Side-chain changes in a nanobody against a PHD-type domain

A loop phenylalanine offered the largest hydrophobic side chain of this site, on a PHD-type domain-containing protein from Caenorhabditis brenneri. The binder was a nanobody, numbered sequentially along its chain. All structures and outcomes here were computed, and no affinity was measured.

Target: MSAKHAQRGNYESSDDEDEEDSTRKWCFCDDVSHGQMIRCDNRDCTLRWFHFPCIGITEAPKGKWICPRCDVTKKLNAKKTK

Starting design: QVQLVESGGGLVQAGGSLRLSCAASGRTDSILFMGWFRQAQGKEREFVATILWITGVTYYTNSVKGRFTISRDDATNTVYLQMNSLKPEDTAIYYCAARTVYEYGSYSNPKYYDYWGQGTQVTVSS

Here is the predicted structure of the unmutated complex.
């Protein structure tokens, strides 16, 4: 572990998600960034980045993309407000 | 608020096939994943297969790839597990599980599944 960078969070005594950049976990698999990734275009998305195999694609979609979790969540919210 | 009801377990000889079914009822519109875990006697519950409901993308543990197929029927909120080329080491209680959009974490970790069925026994004799 590098002595310098800002380990953030700091739980067990100093750090939890401080090693976030390369160690932050994404996607439905809860794994670090690897291979091809796509960002959900919903600004409020909590997962934000997804591995291509985990969402079943081999190429980046053209245009905007909303992840399956946000898609379902928006549909649920639309039922409540309308 | 979600009820999961499994069926289809039983006793089968090695090399045989079984098909498990799991029907979801109740407040199902928040379900993101439905899938199967299994627990052999004396072992921890382990991931078998799950399906990302809205897209149909499937996930399998390595030991069942090529032998098991998970599928869904969206109209009936039912998930199926077709188990072919069964081996004695597949003997376990198989649990249907459902995960909502409100859980975060790995799709293969049982602690992030909100609803569980009662389980159905699968016994594979040699």

In the starting model, the nanobody's CDR1 and CDR2 loops packed around the target's Phe28 and helical Pro68, while CDR3 reached Phe28, Cys29 and Arg69. Each variant was built on the current lead, the best design so far, and compared with it.

1. Under Asp29→Thr in CDR1 and Thr55→Ser in CDR2, interaction with the target was predicted to be strongly disfavored. Asp29 had formed a salt bridge with target Lys79, and Thr55 had rested on target Pro68. The changes removed a charge and a methyl group, but no reliable pose emerged to show which mattered.

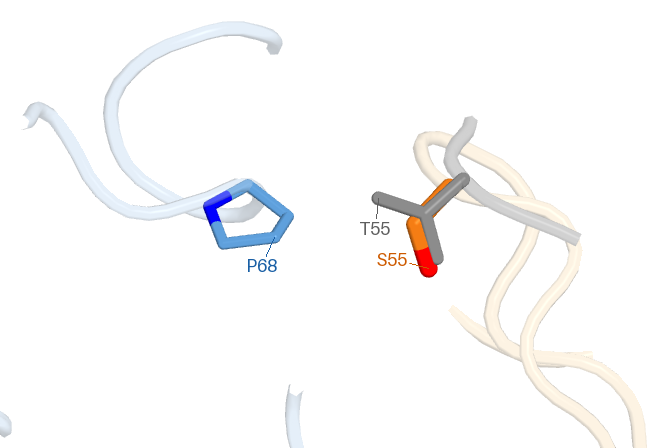
Thr55→Ser near target Pro68, overlaid on the earlier pose, with the old side chain gray, the new one orange and target residues blue. These views use one predicted model apiece and draw its polar contacts as dashes; the text follows the consensus of the predictions, so the two can differ.

2. As a result of Asp29→Gly and Ile54→Phe, predicted affinity was lost. Glycine could not keep the salt bridge, and a ring may have fitted poorly where CDR2's Ile54 had met target Pro68, Asp71 and Val72. The pose was uncertain, leaving both explanations open.

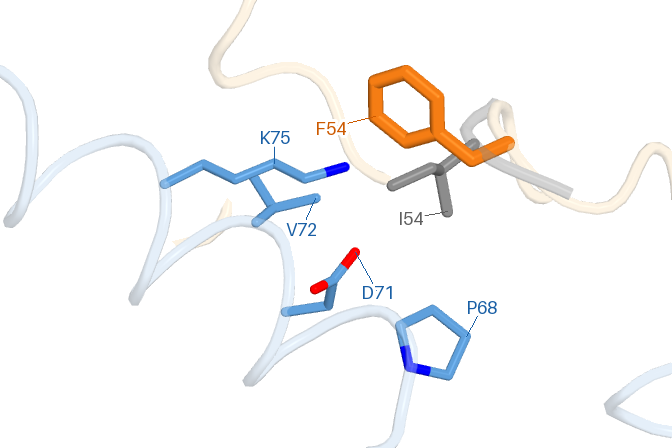
Ile54→Phe with target Pro68, Asp71, Val72 and Lys75.

3. The effect of Phe33→Val in CDR1 and Tyr102→Ile in CDR3 was computed to be highly unfavorable for binding. Phe33 had lain against target Phe28, whereas Tyr102 had only grazed target Leu76. Losing the aromatic pairing was the likelier cause, though the changes came together and gave no dependable pose.

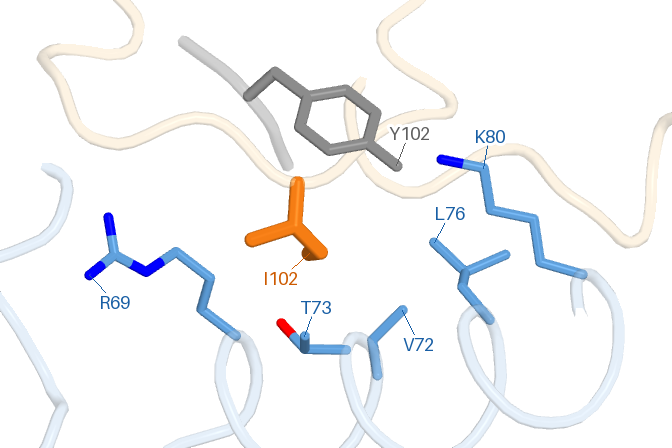
Tyr102→Ile with target Arg69, Val72, Thr73 and Leu76.

4. Once Leu32→Phe was made in CDR1, binding was expected to decrease sharply. Leucine had nestled among target Phe28, Pro68 and Arg69. The variant could not be placed with confidence, and the larger, rigid ring perhaps disturbed that fit.

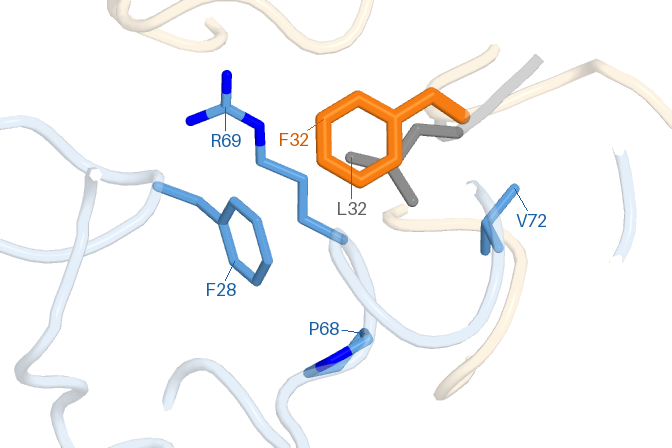
Leu32→Phe with target Phe28, Pro68, Arg69 and Val72.

5. Where Tyr59→Leu was made in CDR2, modelled affinity fell steeply. The tyrosine had packed against target Cys54 and hydrogen-bonded to its backbone. Leucine has no hydroxyl to make that bond, which may explain why no convincing complex formed.

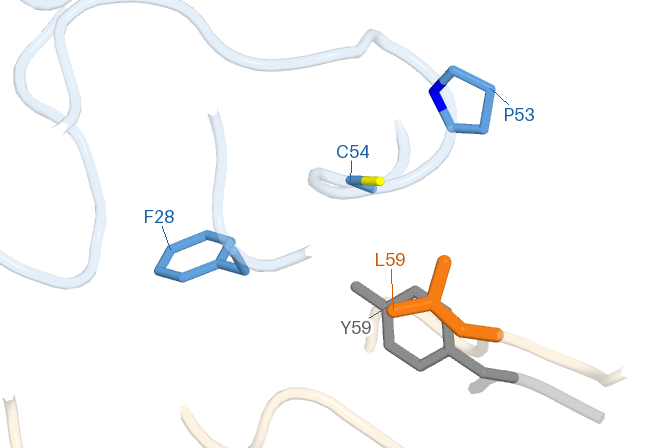
Tyr59→Leu with target Phe28, Pro53 and Cys54.

6. Under Leu52→Phe in CDR2, the predicted interaction was heavily disfavored. Leu52 had touched both Phe28 and Pro68 of the target. No trustworthy pose remained, suggesting little room there for a ring.

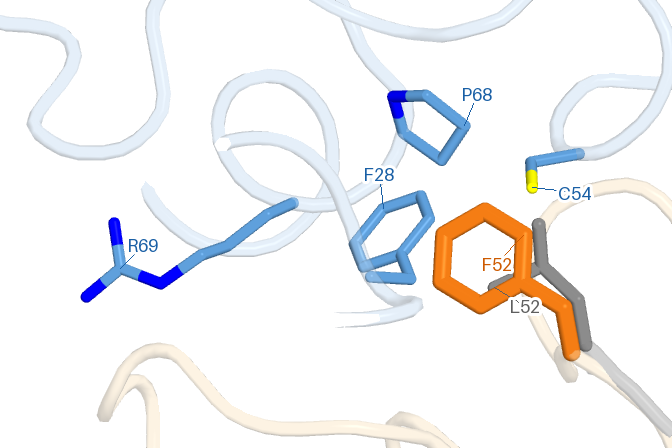
Leu52→Phe overlaid on the earlier pose, with target Phe28, Cys54, Pro68 and Arg69.

7. As a result of Tyr104→Thr and Ser106→Pro in CDR3, predicted affinity was gained. Tyr104 had hydrogen-bonded to target Thr46 and Arg69 and packed on both and on Leu47; threonine kept only the Arg69 packing. Proline gave up serine's hydrogen bond to the target's Cys29 backbone and lay against its Asp30, while binder Val57 newly met target Ile55. Since hydrogen bonds were lost, the gain may have come from a better-seated loop. Both changes entered the current lead.

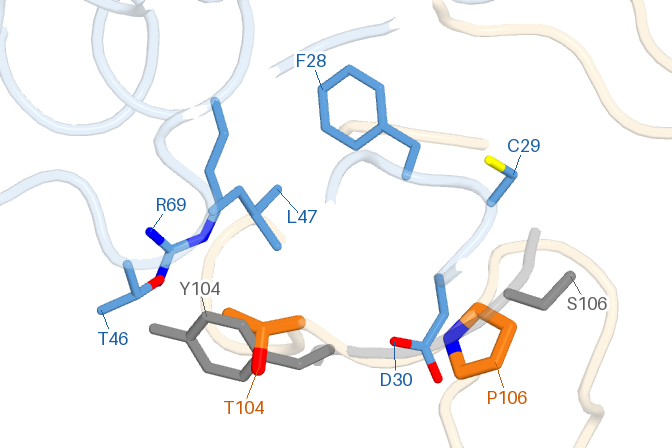
Tyr104→Thr and Ser106→Pro with target Phe28, Cys29, Asp30, Thr46, Leu47 and Arg69.

8. The effect of Thr55→Ile was computed to be favorable for binding. In the current lead, threonine only brushed target Pro68; isoleucine packed against both Pro68 and the target's own Ile55. Binder Thr104 also reached target Leu47. Replacing a hydroxyl with hydrocarbon apparently suited this nonpolar patch, and the change was kept.

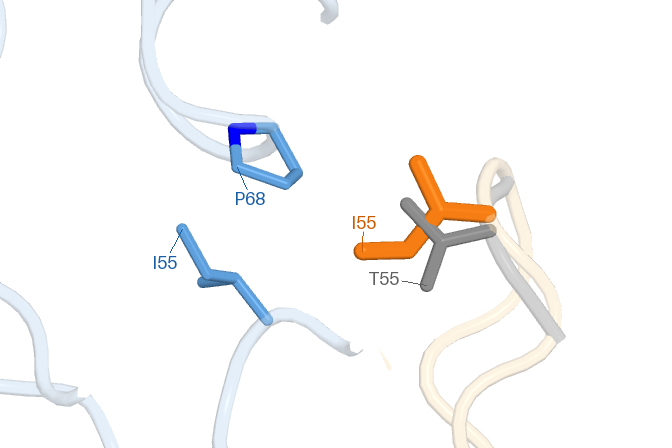
Thr55→Ile with target Ile55 and Pro68.

9. Once Tyr59→Asp and Gly105→Ala were introduced, binding was expected to drop far below that of the current lead. Aspartate was probably too short to replace tyrosine's bond to the target's Cys54 backbone, and alanine added bulk where CDR3 skimmed target Phe28. With the pose unresolved, either could have been responsible.

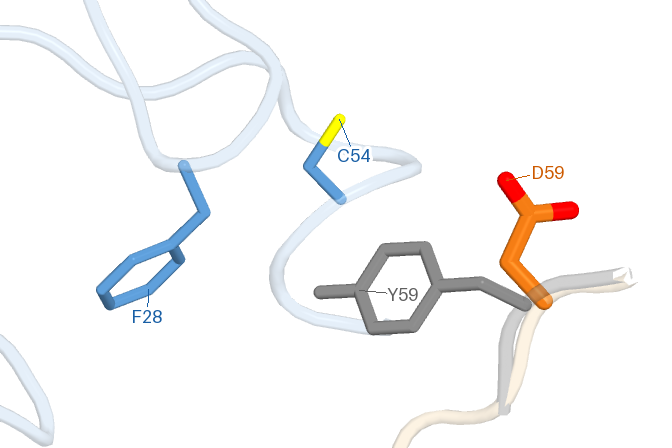
Tyr59→Asp overlaid on the earlier pose, with target Phe28 and Cys54.

10. Where Leu52→Ala and Ile55→Leu were made, predicted affinity plunged. Alanine presumably left a gap against target Phe28 and Pro68, while leucine altered the branching that had fitted target Ile55 and Pro68. No credible pose was available to separate these effects.

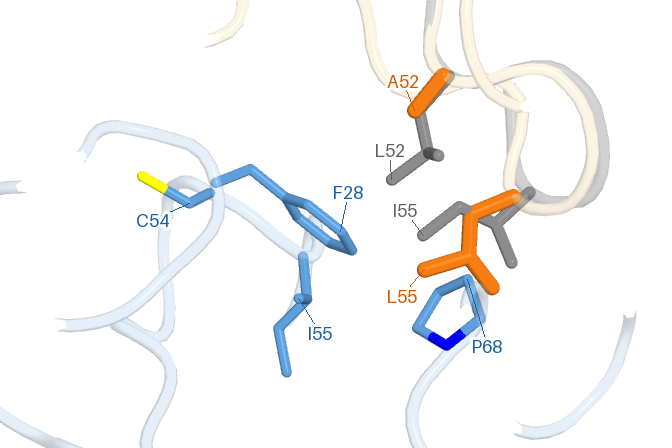
Leu52→Ala and Ile55→Leu overlaid on the earlier pose, with target Phe28, Cys54, Ile55 and Pro68.

11. Under Leu52→Ile and Ile55→Tyr, the modelled interaction was disfavored. Both new side chains kept their predecessors' partners, although binder Thr104 lost target Leu47. The contacts explained little, and side-chain shape may have mattered more than which residues touched.

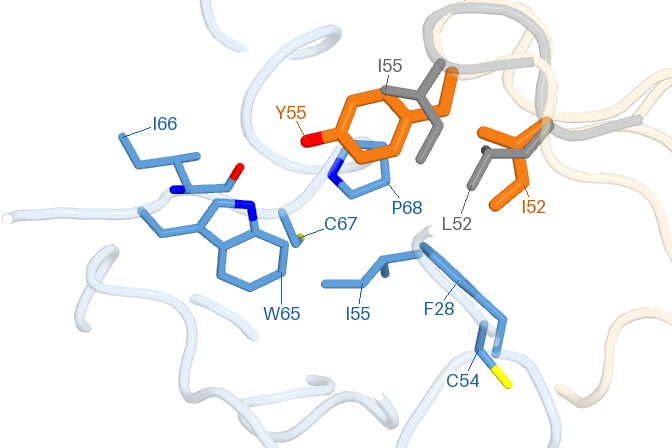
Leu52→Ile and Ile55→Tyr with target Phe28, Cys54, Ile55, Trp65 and Pro68.

12. As a result of Ile55→Gly, predicted affinity declined. Isoleucine had spanned target Ile55 and Pro68, whereas glycine made no lasting contact. This single change supported the inference that hydrophobic packing here was useful.

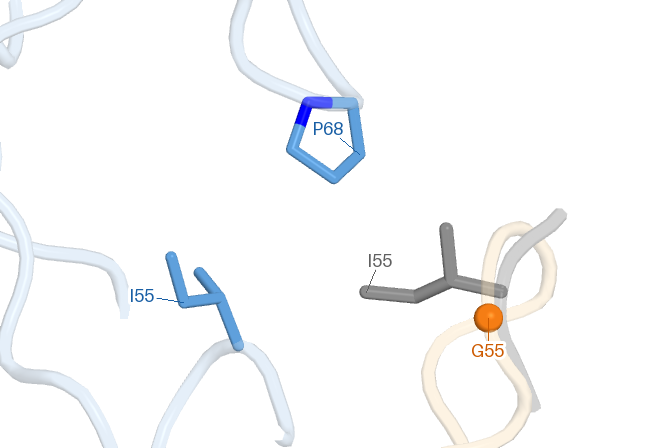
Ile55→Gly with target Ile55 and Pro68.

13. The effect of Ser30→Leu in CDR1 and Pro106→Leu was computed to be unfavorable for binding. Leu30 touched target Leu76 as serine had, and Leu106 added target Cys29 to the Asp30 contact. However, binder Tyr107 stopped packing on target Phe28, so the extra bulk may have displaced a more valuable contact.

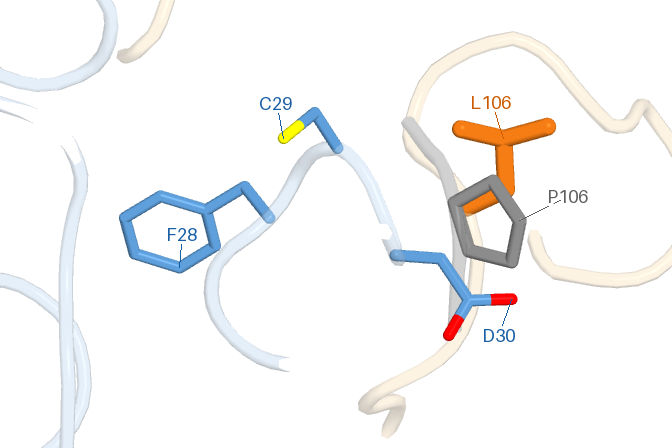
Pro106→Leu with target Phe28, Cys29 and Asp30.

14. Once Phe33→Ile and Pro106→His were combined, binding was expected to decrease greatly. The binder again lost its ring against target Phe28, and a larger residue replaced the proline beside target Asp30. The complex was not confidently modelled, so neither change could be singled out.

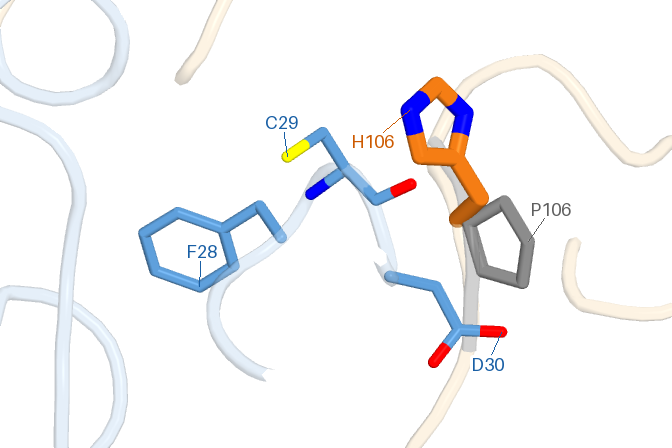
Pro106→His overlaid on the earlier pose, with target Phe28, Cys29 and Asp30.

15. Where Pro106→Ser was made, predicted affinity was essentially preserved. Serine traded proline's packing on target Asp30 for glancing contact with Phe28, Cys29 and Asp30. Proline stayed in the current lead but seemed dispensable, hinting that Tyr104→Thr had mattered more in variant 7.

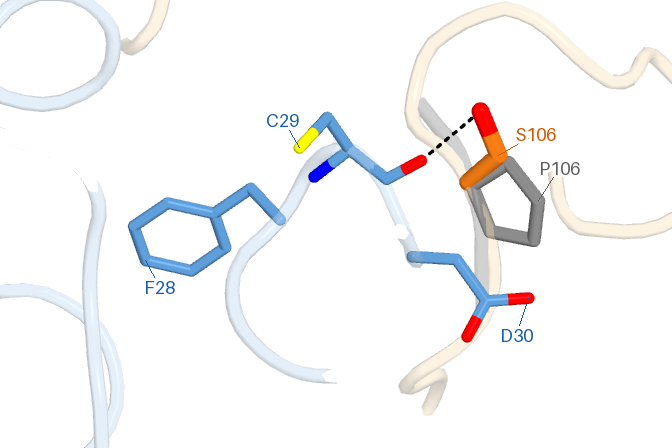
Pro106→Ser with target Phe28, Cys29 and Asp30.

16. Under Asp29→Ile and Leu32→Phe, interaction was predicted to be disfavored. Ile29 still touched target Leu76 but lost the salt bridge to Lys79. Phe32 kept leucine's partners and added target Val72, yet binder Leu52 and Ile54 came away from target Pro68, and binder Ser30 from Leu76. The ring may have wedged its neighbors off the surface.

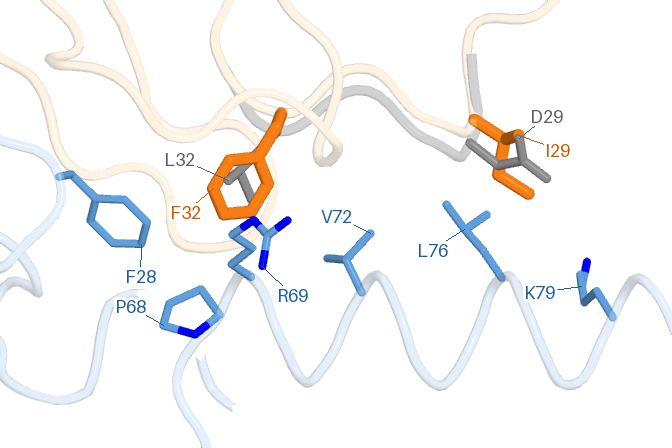
Asp29→Ile and Leu32→Phe with target Phe28, Pro68, Arg69, Val72, Leu76 and Lys79.

17. As a result of Ile54→Pro and Arg99→Leu in CDR3, modelled affinity rose. Isoleucine had by then packed only on target Pro68, and proline reached Val72 as well. Neither residue at 99 touched the target steadily, so any effect there was probably indirect. Binder Glu103 gained a backbone hydrogen bond to target Arg69, and binder Pro106 met target Cys29, while the Ser30 and Thr104 contacts with target Leu76 and Leu47 lapsed. Both changes joined the current lead, their separate shares unknown.

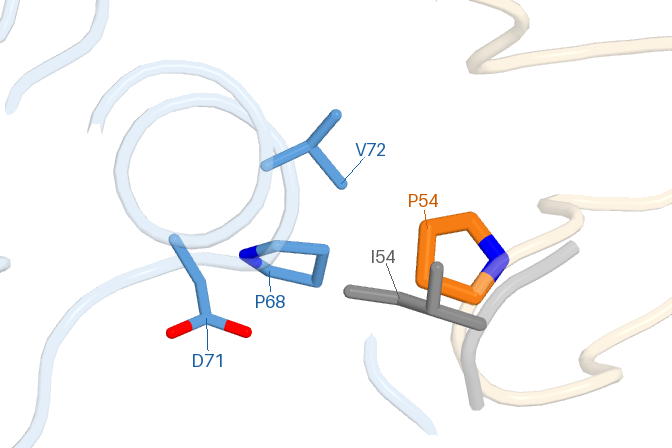
Ile54→Pro with target Pro68, Asp71 and Val72.

18. The effect of Leu52→Trp and Thr104→Val was computed to be very unfavorable for binding. Tryptophan probably crowded target Phe28 and Pro68, echoing variant 6, while valine removed the hydroxyl from a residue now resting on target Thr46. No secure pose survived to confirm either cause.

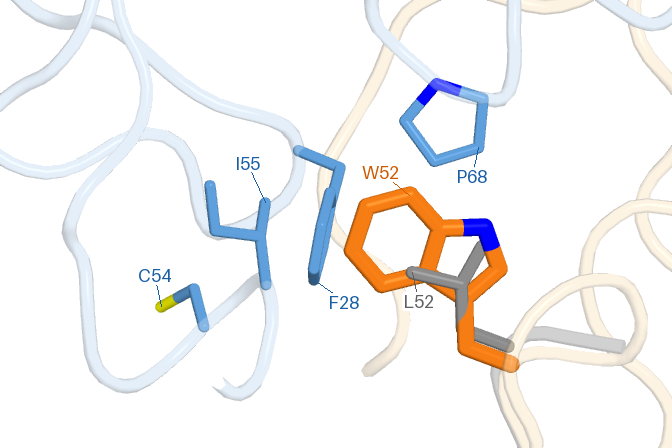
Leu52→Trp with target Phe28, Cys54, Ile55 and Pro68.

The best design was variant 17, carrying Ile54→Pro, Thr55→Ile, Arg99→Leu, Tyr104→Thr and Ser106→Pro. Its interface was confidently modelled, and it was predicted to bind far better than the starting design.

Final design: QVQLVESGGGLVQAGGSLRLSCAASGRTDSILFMGWFRQAQGKEREFVATILWPIGVTYYTNSVKGRFTISRDDATNTVYLQMNSLKPEDTAIYYCAALTVYETGPYSNPKYYDYWGQGTQVTVSS

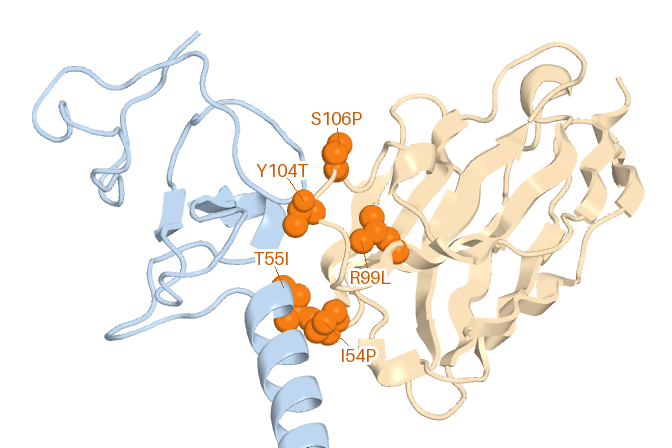
The final complex, with the target pale blue, the binder pale orange and side chains that differ from the start as orange spheres.

The predictions favored a closely fitted hydrophobic cover over target Phe28, Ile55 and Pro68: leucines at binder positions 32 and 52, isoleucine at 55 and, on evidence from paired changes, phenylalanine at 33 and proline at 54. Around it they favored Tyr59 bonding to the target's Cys54 backbone and, less certainly, Asp29 pairing with target Lys79. In CDR3 they favored threonine at 104 and a compact proline or serine at 106, with the backbones of Val101 and Glu103 bonding to target Arg69 and that of Tyr107 to target Phe28. They argued against aromatic rings at 32 and 52, against stripping the side chain from 55 or replacing Tyr59, and more tentatively against bulk at 106.